Side-chain replacements in a nanobody against an MCM AAA-lid domain-containing protein

The target, an MCM AAA-lid domain-containing protein from Tetrapoda (possibly a single domain of it): MSATARKRKEELAQALKKLIQSKGKTPALKYQQLFEDLRAQSDSAITKDMFDEALHALADEDYLTVTGKTVRLL

The starting binder, a nanobody (VHH) of 118 residues: QVQLVESGGGLVQAGGSLRLSCAASGSISSILNMGWYRQAPGKQRDFLAVIFSDGTIEYADSVKGRFTISRDNAKNTAYLQMNSLKVEDTAVYYCAARFESNPGIRYWGQGTQVTVSS

The site on the target comprised Gln21 in a helix, the loop from Gly24 to Ala28, the loop residues Asp62 and Tyr63, the strand residues Thr65, Thr67, Arg72 and Leu73, and Leu74 at the end of the chain. Numbering runs sequentially along each chain and follows no antibody scheme. All structures and binding outcomes here were computed rather than measured. Each design was made from the best binder so far, called the template, and compared with it.

Consider first T56W/R98I/E100W. In the binder, Thr56 of CDR2 had hydrogen-bonded to target Arg72, Arg98 of CDR3 had lain against target Leu73 and Leu74 and bonded to the Leu74 backbone, and Glu100 had formed a salt bridge with target Lys25. Predicted binding became far worse. No reliable pose emerged, and although all three replacements removed polar partners of the target, none could be blamed individually.

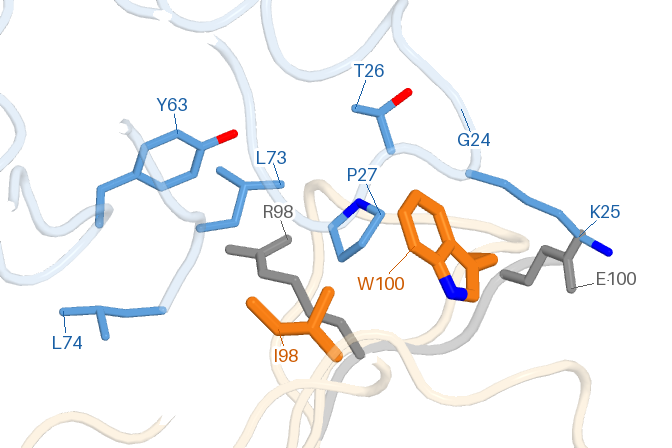
E100W and R98I near target Lys25, Leu73 and Leu74, with old side chains in gray, new ones in orange and target residues in blue. In every panel, a dashed line is a polar contact in that particular model; the text goes by what most predictions agree on, which may be fewer bonds.

G104A added a methyl group to a CDR3 glycine that only grazed target Gln21. It left the predicted hold on the target tighter, and the design became the template. Ala104 packed against Gln21, so the gain may have come from this small contact or from a less flexible loop.

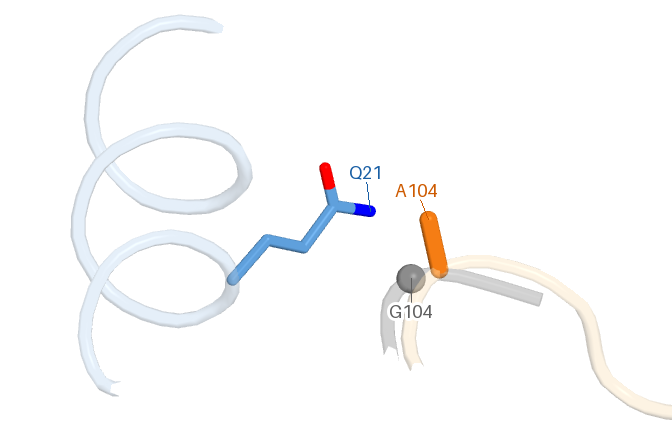
G104A beside target Gln21.

L32Y replaced a CDR1 leucine that made only glancing contact with target Lys25. The computed outcome for engagement of the target was a large loss. Tyr32 reached target Pro27 and Leu73 and hydrogen-bonded to the Leu73 backbone, and binder Pro103 met Lys25. However, binder Thr56 and Glu100 lost their packing against target Arg72 and Lys25, respectively. Accommodating the ring may have cost more elsewhere than it gained locally.

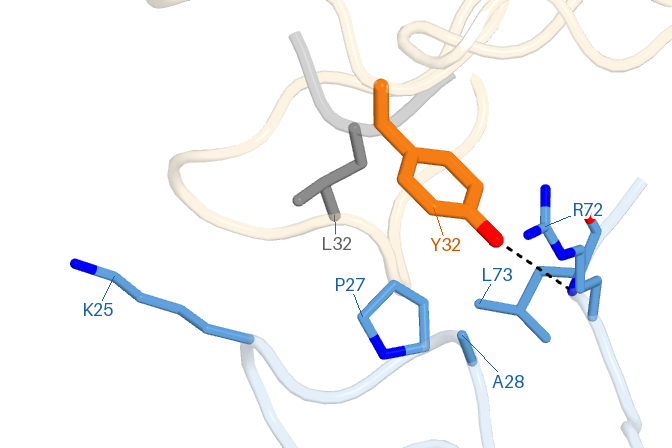
L32Y with target Lys25, Pro27, Arg72 and Leu73.

L32I exchanged the same leucine, at the fringe of target Lys25, for its isomer. For predicted binding, this was detrimental. Ile32 had no lasting contact with the target, perhaps because branching next to the backbone directed its bulk away from the target loop.

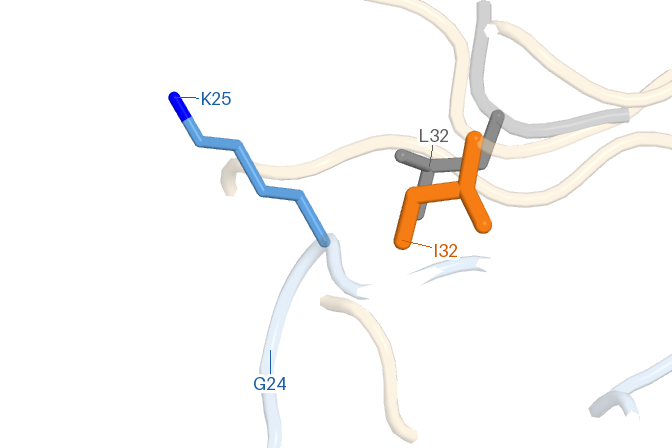
L32I near target Gly24 and Lys25.

S53D/T56L/R98G changed Ser53, which brushed target Pro27, together with Thr56 on target Arg72 and Arg98 on target Leu73 and Leu74. For the complex, this was predicted to be a strongly affinity-reducing change. The binder could not be placed with confidence. Removing the Arg98 side chain was a plausible cause, though its effect was not separated from the others.

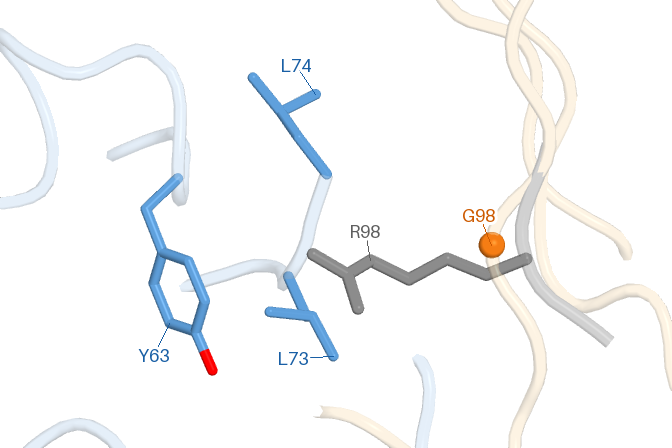
R98G, with the variant laid onto the earlier design's pose, near target Tyr63, Leu73 and Leu74.

T56V put a methyl group in place of the hydroxyl of Thr56, which had both packed against and hydrogen-bonded to target Arg72. It seemed to help predicted binding and joined G104A in the template. Val56 kept the packing without the hydrogen bond, while binder Glu58 gained packing and a hydrogen bond with target Thr65. The hydroxyl was apparently dispensable, and a nonpolar group of similar shape may have seated CDR2 better on the target's strands.

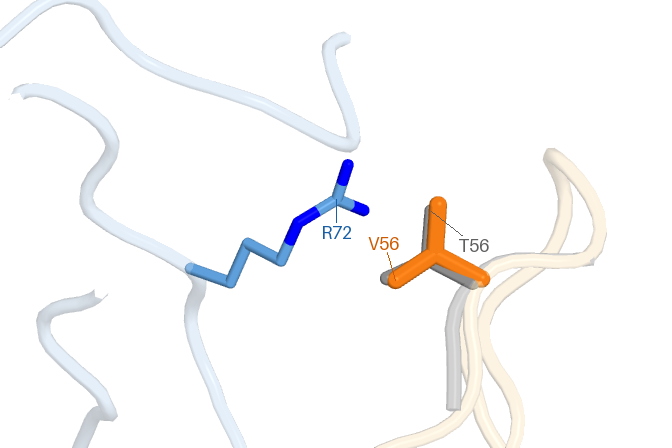
T56V beside target Arg72.

Consider next N33D/E58D/E100P. Binder Asn33 had bonded to the backbone of target Leu73 and touched Leu74, Glu58 had bonded to target Thr65 and Thr67, and Glu100 had rested on target Lys25. Modelled binding worsened greatly. The binder took a different pose, in which Asp33 and Pro100 had no steady partners and Asp58 engaged target Lys69 and Thr70, forming a salt bridge with the lysine. Aspartate lacks the hydrogen-bond donor of asparagine, which may have helped to unseat the original pose.

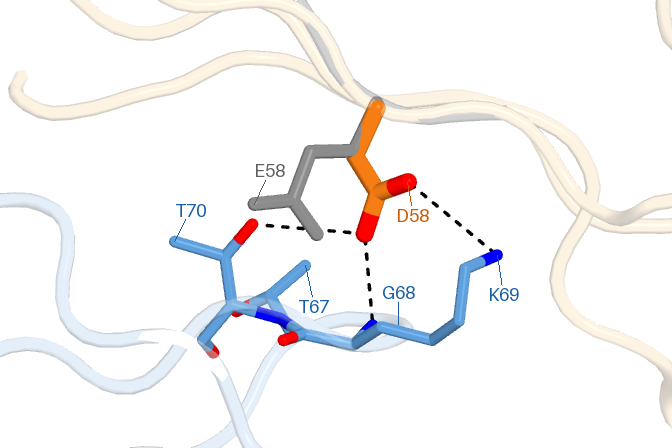
E58D, with the old binder laid onto the new pose, near target Thr67, Lys69 and Thr70.

L32Y was then made in the template carrying Val56, where Leu32 lay against target Gly24. It left the computed hold looser. Tyr32 packed against target Pro27 and Leu73 and bonded to the Pro27 backbone, but binder Glu58 lost its packing on target Thr65. Again the ring seemed to gain contacts at the expense of CDR2.

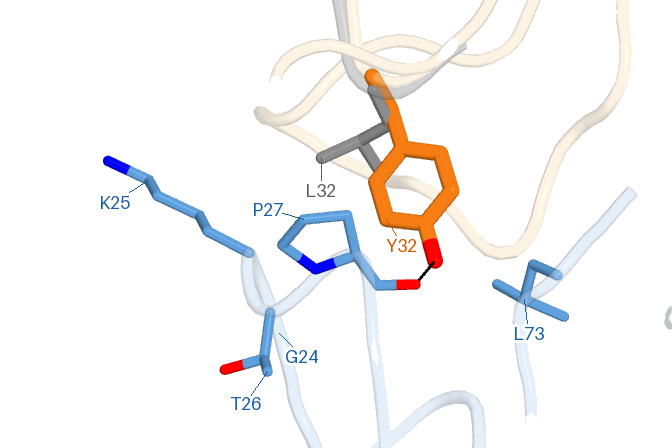
L32Y with the target loop from Gly24 to Pro27 and target Leu73.

D54Q replaced a CDR2 aspartate that touched target Pro27 and formed a salt bridge with target Arg72. The predicted outcome for engagement was a loss. Gln54 found no steady partner and binder Glu58 let go of target Thr65, although binder Phe47 gained a backbone hydrogen bond to target Asp62. The neutral amide probably could not stand in for the charge pair.

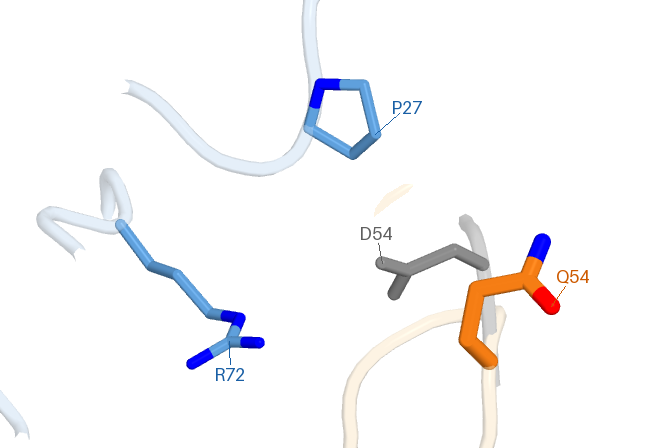
D54Q near target Pro27 and Arg72.

E58I replaced the glutamate that bonded to target Thr65 and Thr67 and packed against Thr65. For modelled binding it was neutral, and the template kept Glu58. Ile58 retained only the packing. The hydrogen bonds thus appeared to be worth little, as often happens where water can satisfy the same groups.

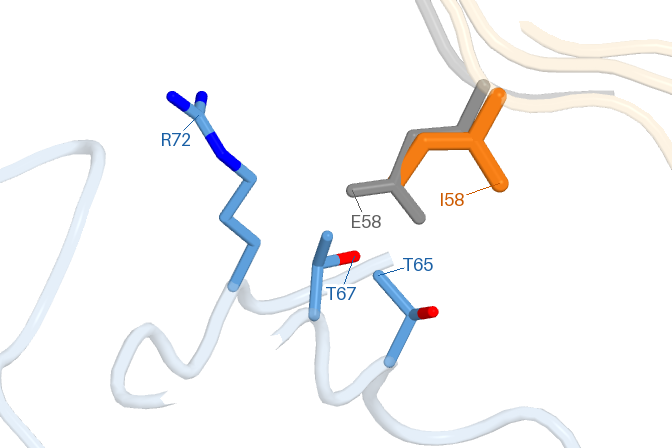
E58I with target Thr65, Thr67 and Arg72.

F52Y/V56Q/R98M altered Phe52 and Val56, both resting on target Arg72, and Arg98, which held target Leu73 and Leu74. The variant was computed to reduce affinity sharply. It gave no dependable pose from which to read contacts. Methionine lacks the charge and hydrogen-bond donors of arginine, but the added polarity beside Arg72 could also have contributed.

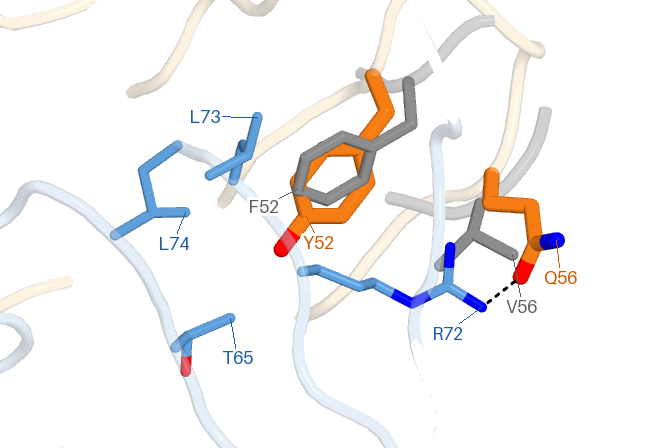
F52Y and V56Q near target Thr65, Arg72, Leu73 and Leu74.

A104G restored glycine where alanine had packed against target Gln21. It seemed not to matter for predicted binding, and Ala104 stayed in the template. Gly104 once more only skimmed Gln21. The earlier benefit of alanine may therefore have depended on the surrounding sequence, which now included Val56; the contacts did not explain the difference.

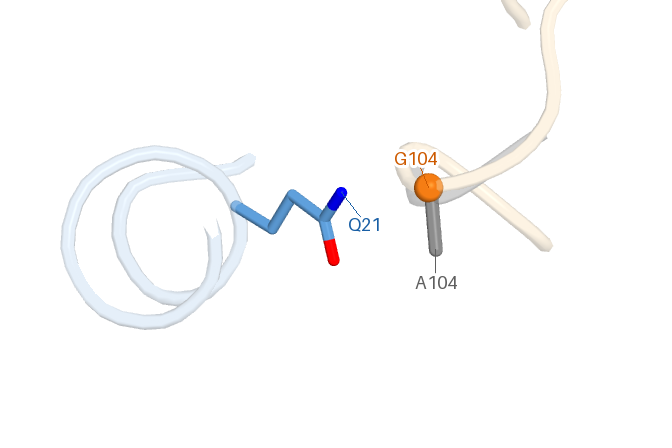
A104G beside target Gln21.

Consider D54N/V56A/R98L, which changed the salt-bridge partner of target Arg72, the valine against that same arginine, and the binder arginine on target Leu73 and Leu74. Expected binding fell steeply. No trustworthy pose was obtained. The result fitted a need for charge at binder positions 54 and 98, without showing which loss mattered more.

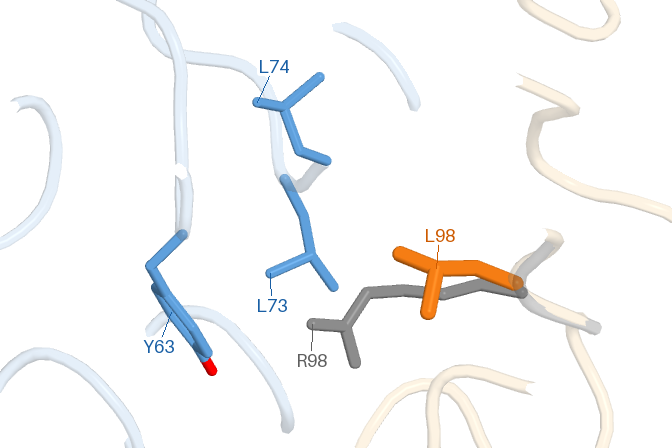
R98L, with the variant laid onto the earlier design's pose, near target Tyr63, Leu73 and Leu74.

F52I removed the CDR2 aromatic ring that lay against target Arg72. It left the predicted hold much looser. Ile52 still touched Arg72, but binder Glu58 lost its contacts with target Thr65. Flat rings pack well against arginine, and a branched aliphatic side chain probably supported this part of the interface less well.

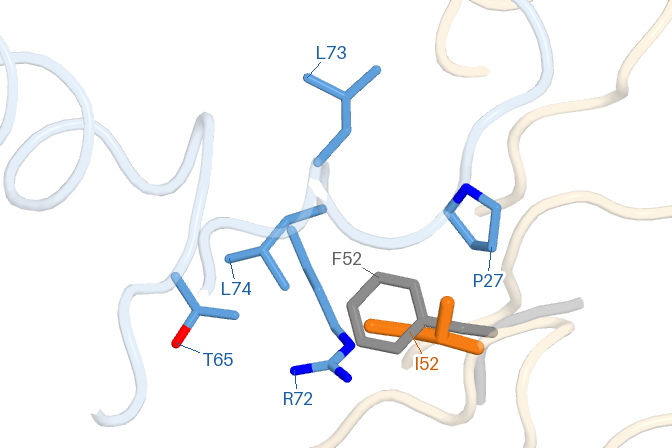
F52I with target Pro27, Thr65, Arg72 and Leu73.

D54F put an aromatic ring in place of the aspartate that touched target Pro27 and paired with target Arg72. The modelled outcome was a large loss of engagement. The binder's placement became uncertain. Phenylalanine could not form the salt bridge, and its bulk may also have crowded the space near Pro27.

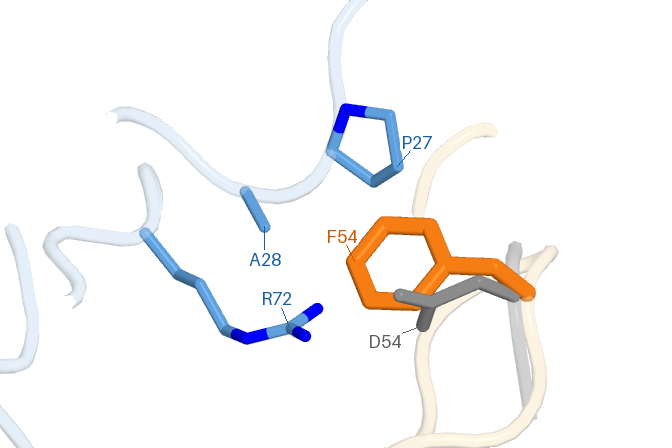
D54F, with the variant laid onto the earlier design's pose, near target Pro27, Ala28 and Arg72.

L32F/D54E/E58D changed Leu32 on target Gly24, Asp54 on target Pro27 and Arg72, and Glu58 on target Thr65 and Thr67. For predicted binding, the combination was detrimental. Phe32 reached target Lys25, Pro27 and Leu73, Glu54 kept the salt bridge, and Asp58 bonded only to Thr65. Binder Tyr37, Phe52 and Pro103 gained packing, while binder Glu100 lost its packing on Lys25. These mixed changes did not clearly explain the decline.

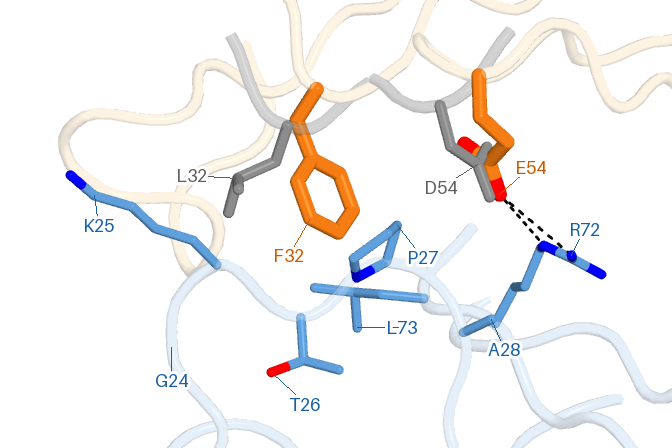
L32F and D54E with target Lys25, Pro27, Arg72 and Leu73.

R98K substituted lysine for the arginine that lay along target Leu73 and Leu74 and bonded to the Leu74 backbone. For the complex, this was a strongly affinity-reducing change in the prediction. No convincing pose remained. Positive charge alone was evidently insufficient, which suggested that the end of the target chain required the reach and flat hydrogen-bonding group of arginine.

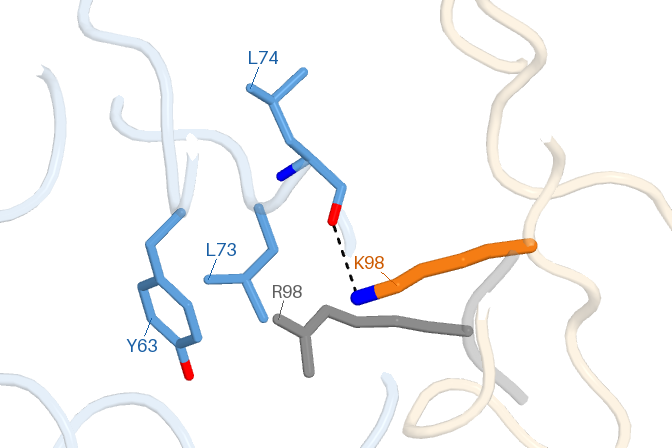
R98K near target Tyr63, Leu73 and Leu74.

L32Y/E58I/P103V replaced Leu32 and Pro103, both against target Gly24, and Glu58, bonded to target Thr65 and Thr67. The set seemed to help predicted binding and was carried into the template. Tyr32 packed against target Lys25, Pro27 and Leu73 and bonded to the Thr26 backbone, while Val103 covered target Gln21, Gly24 and Leu73. Ile58 made only faint contacts, and binder Phe52 extended its packing to Pro27 and Leu73. Since L32Y alone had hurt and E58I alone had been neutral, Val103 may have let the tyrosine settle productively, but P103V was never tried by itself.

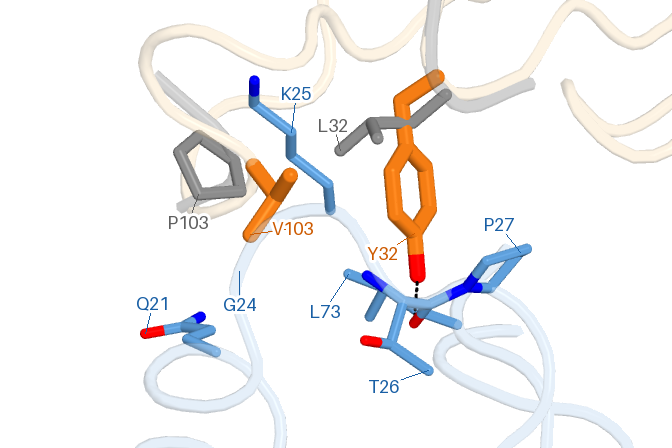
L32Y and P103V with target Gln21, the target loop from Gly24 to Pro27, and target Leu73.

D54S put serine in place of the aspartate on target Pro27 and Arg72. Computed binding became far worse. Ser54 made no stable contact and the pose shifted, so that binder Tyr32 lost target Lys25 and Thr26, and binder Phe52 lost Pro27. The salt bridge had probably helped to keep these neighboring contacts aligned.

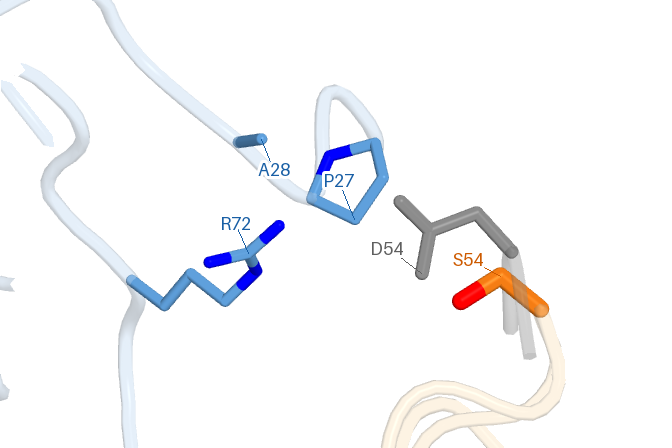
D54S near target Pro27, Ala28 and Arg72.

The best design overall carried L32Y/T56V/E58I/P103V/G104A. It was predicted to bind far better than the starting nanobody, and its interface was modelled with confidence.

Its sequence: QVQLVESGGGLVQAGGSLRLSCAASGSISSIYNMGWYRQAPGKQRDFLAVIFSDGVIIYADSVKGRFTISRDNAKNTAYLQMNSLKVEDTAVYYCAARFESNVAIRYWGQGTQVTVSS

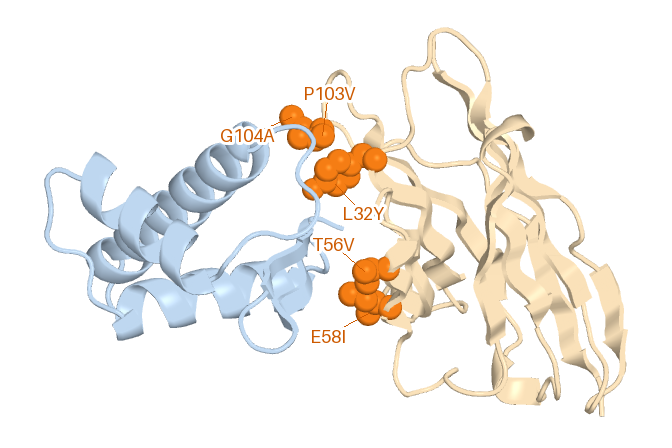
The whole final complex, with the target in pale blue, the binder in pale orange and the side chains that differ from the start as orange spheres.

Taken together, the predictions favored a binder that gripped the end of the target chain, from Arg72 to Leu74. Target Arg72 was best served by an aromatic ring at binder position 52, aspartate at 54 and a compact nonpolar valine at 56. Target Leu73 and Leu74 called for arginine at binder position 98. Binder Asn33 and Arg106 also hydrogen-bonded to the target backbone there, and binder Phe47 and Val50 packed against Leu74, although none of these was tested alone.

Around target Gln21 and the loop from Gly24 to Pro27, the predictions favored binder Tyr32 and Val103, introduced together with Ile58. Alanine at binder position 104 helped in one setting and was dispensable in another, and position 58 tolerated either glutamate or isoleucine. The predictions argued against replacing Arg98, even with lysine, removing the charge at 54, exchanging the ring at 52 for isoleucine, or placing tyrosine or isoleucine at 32 without accompanying changes.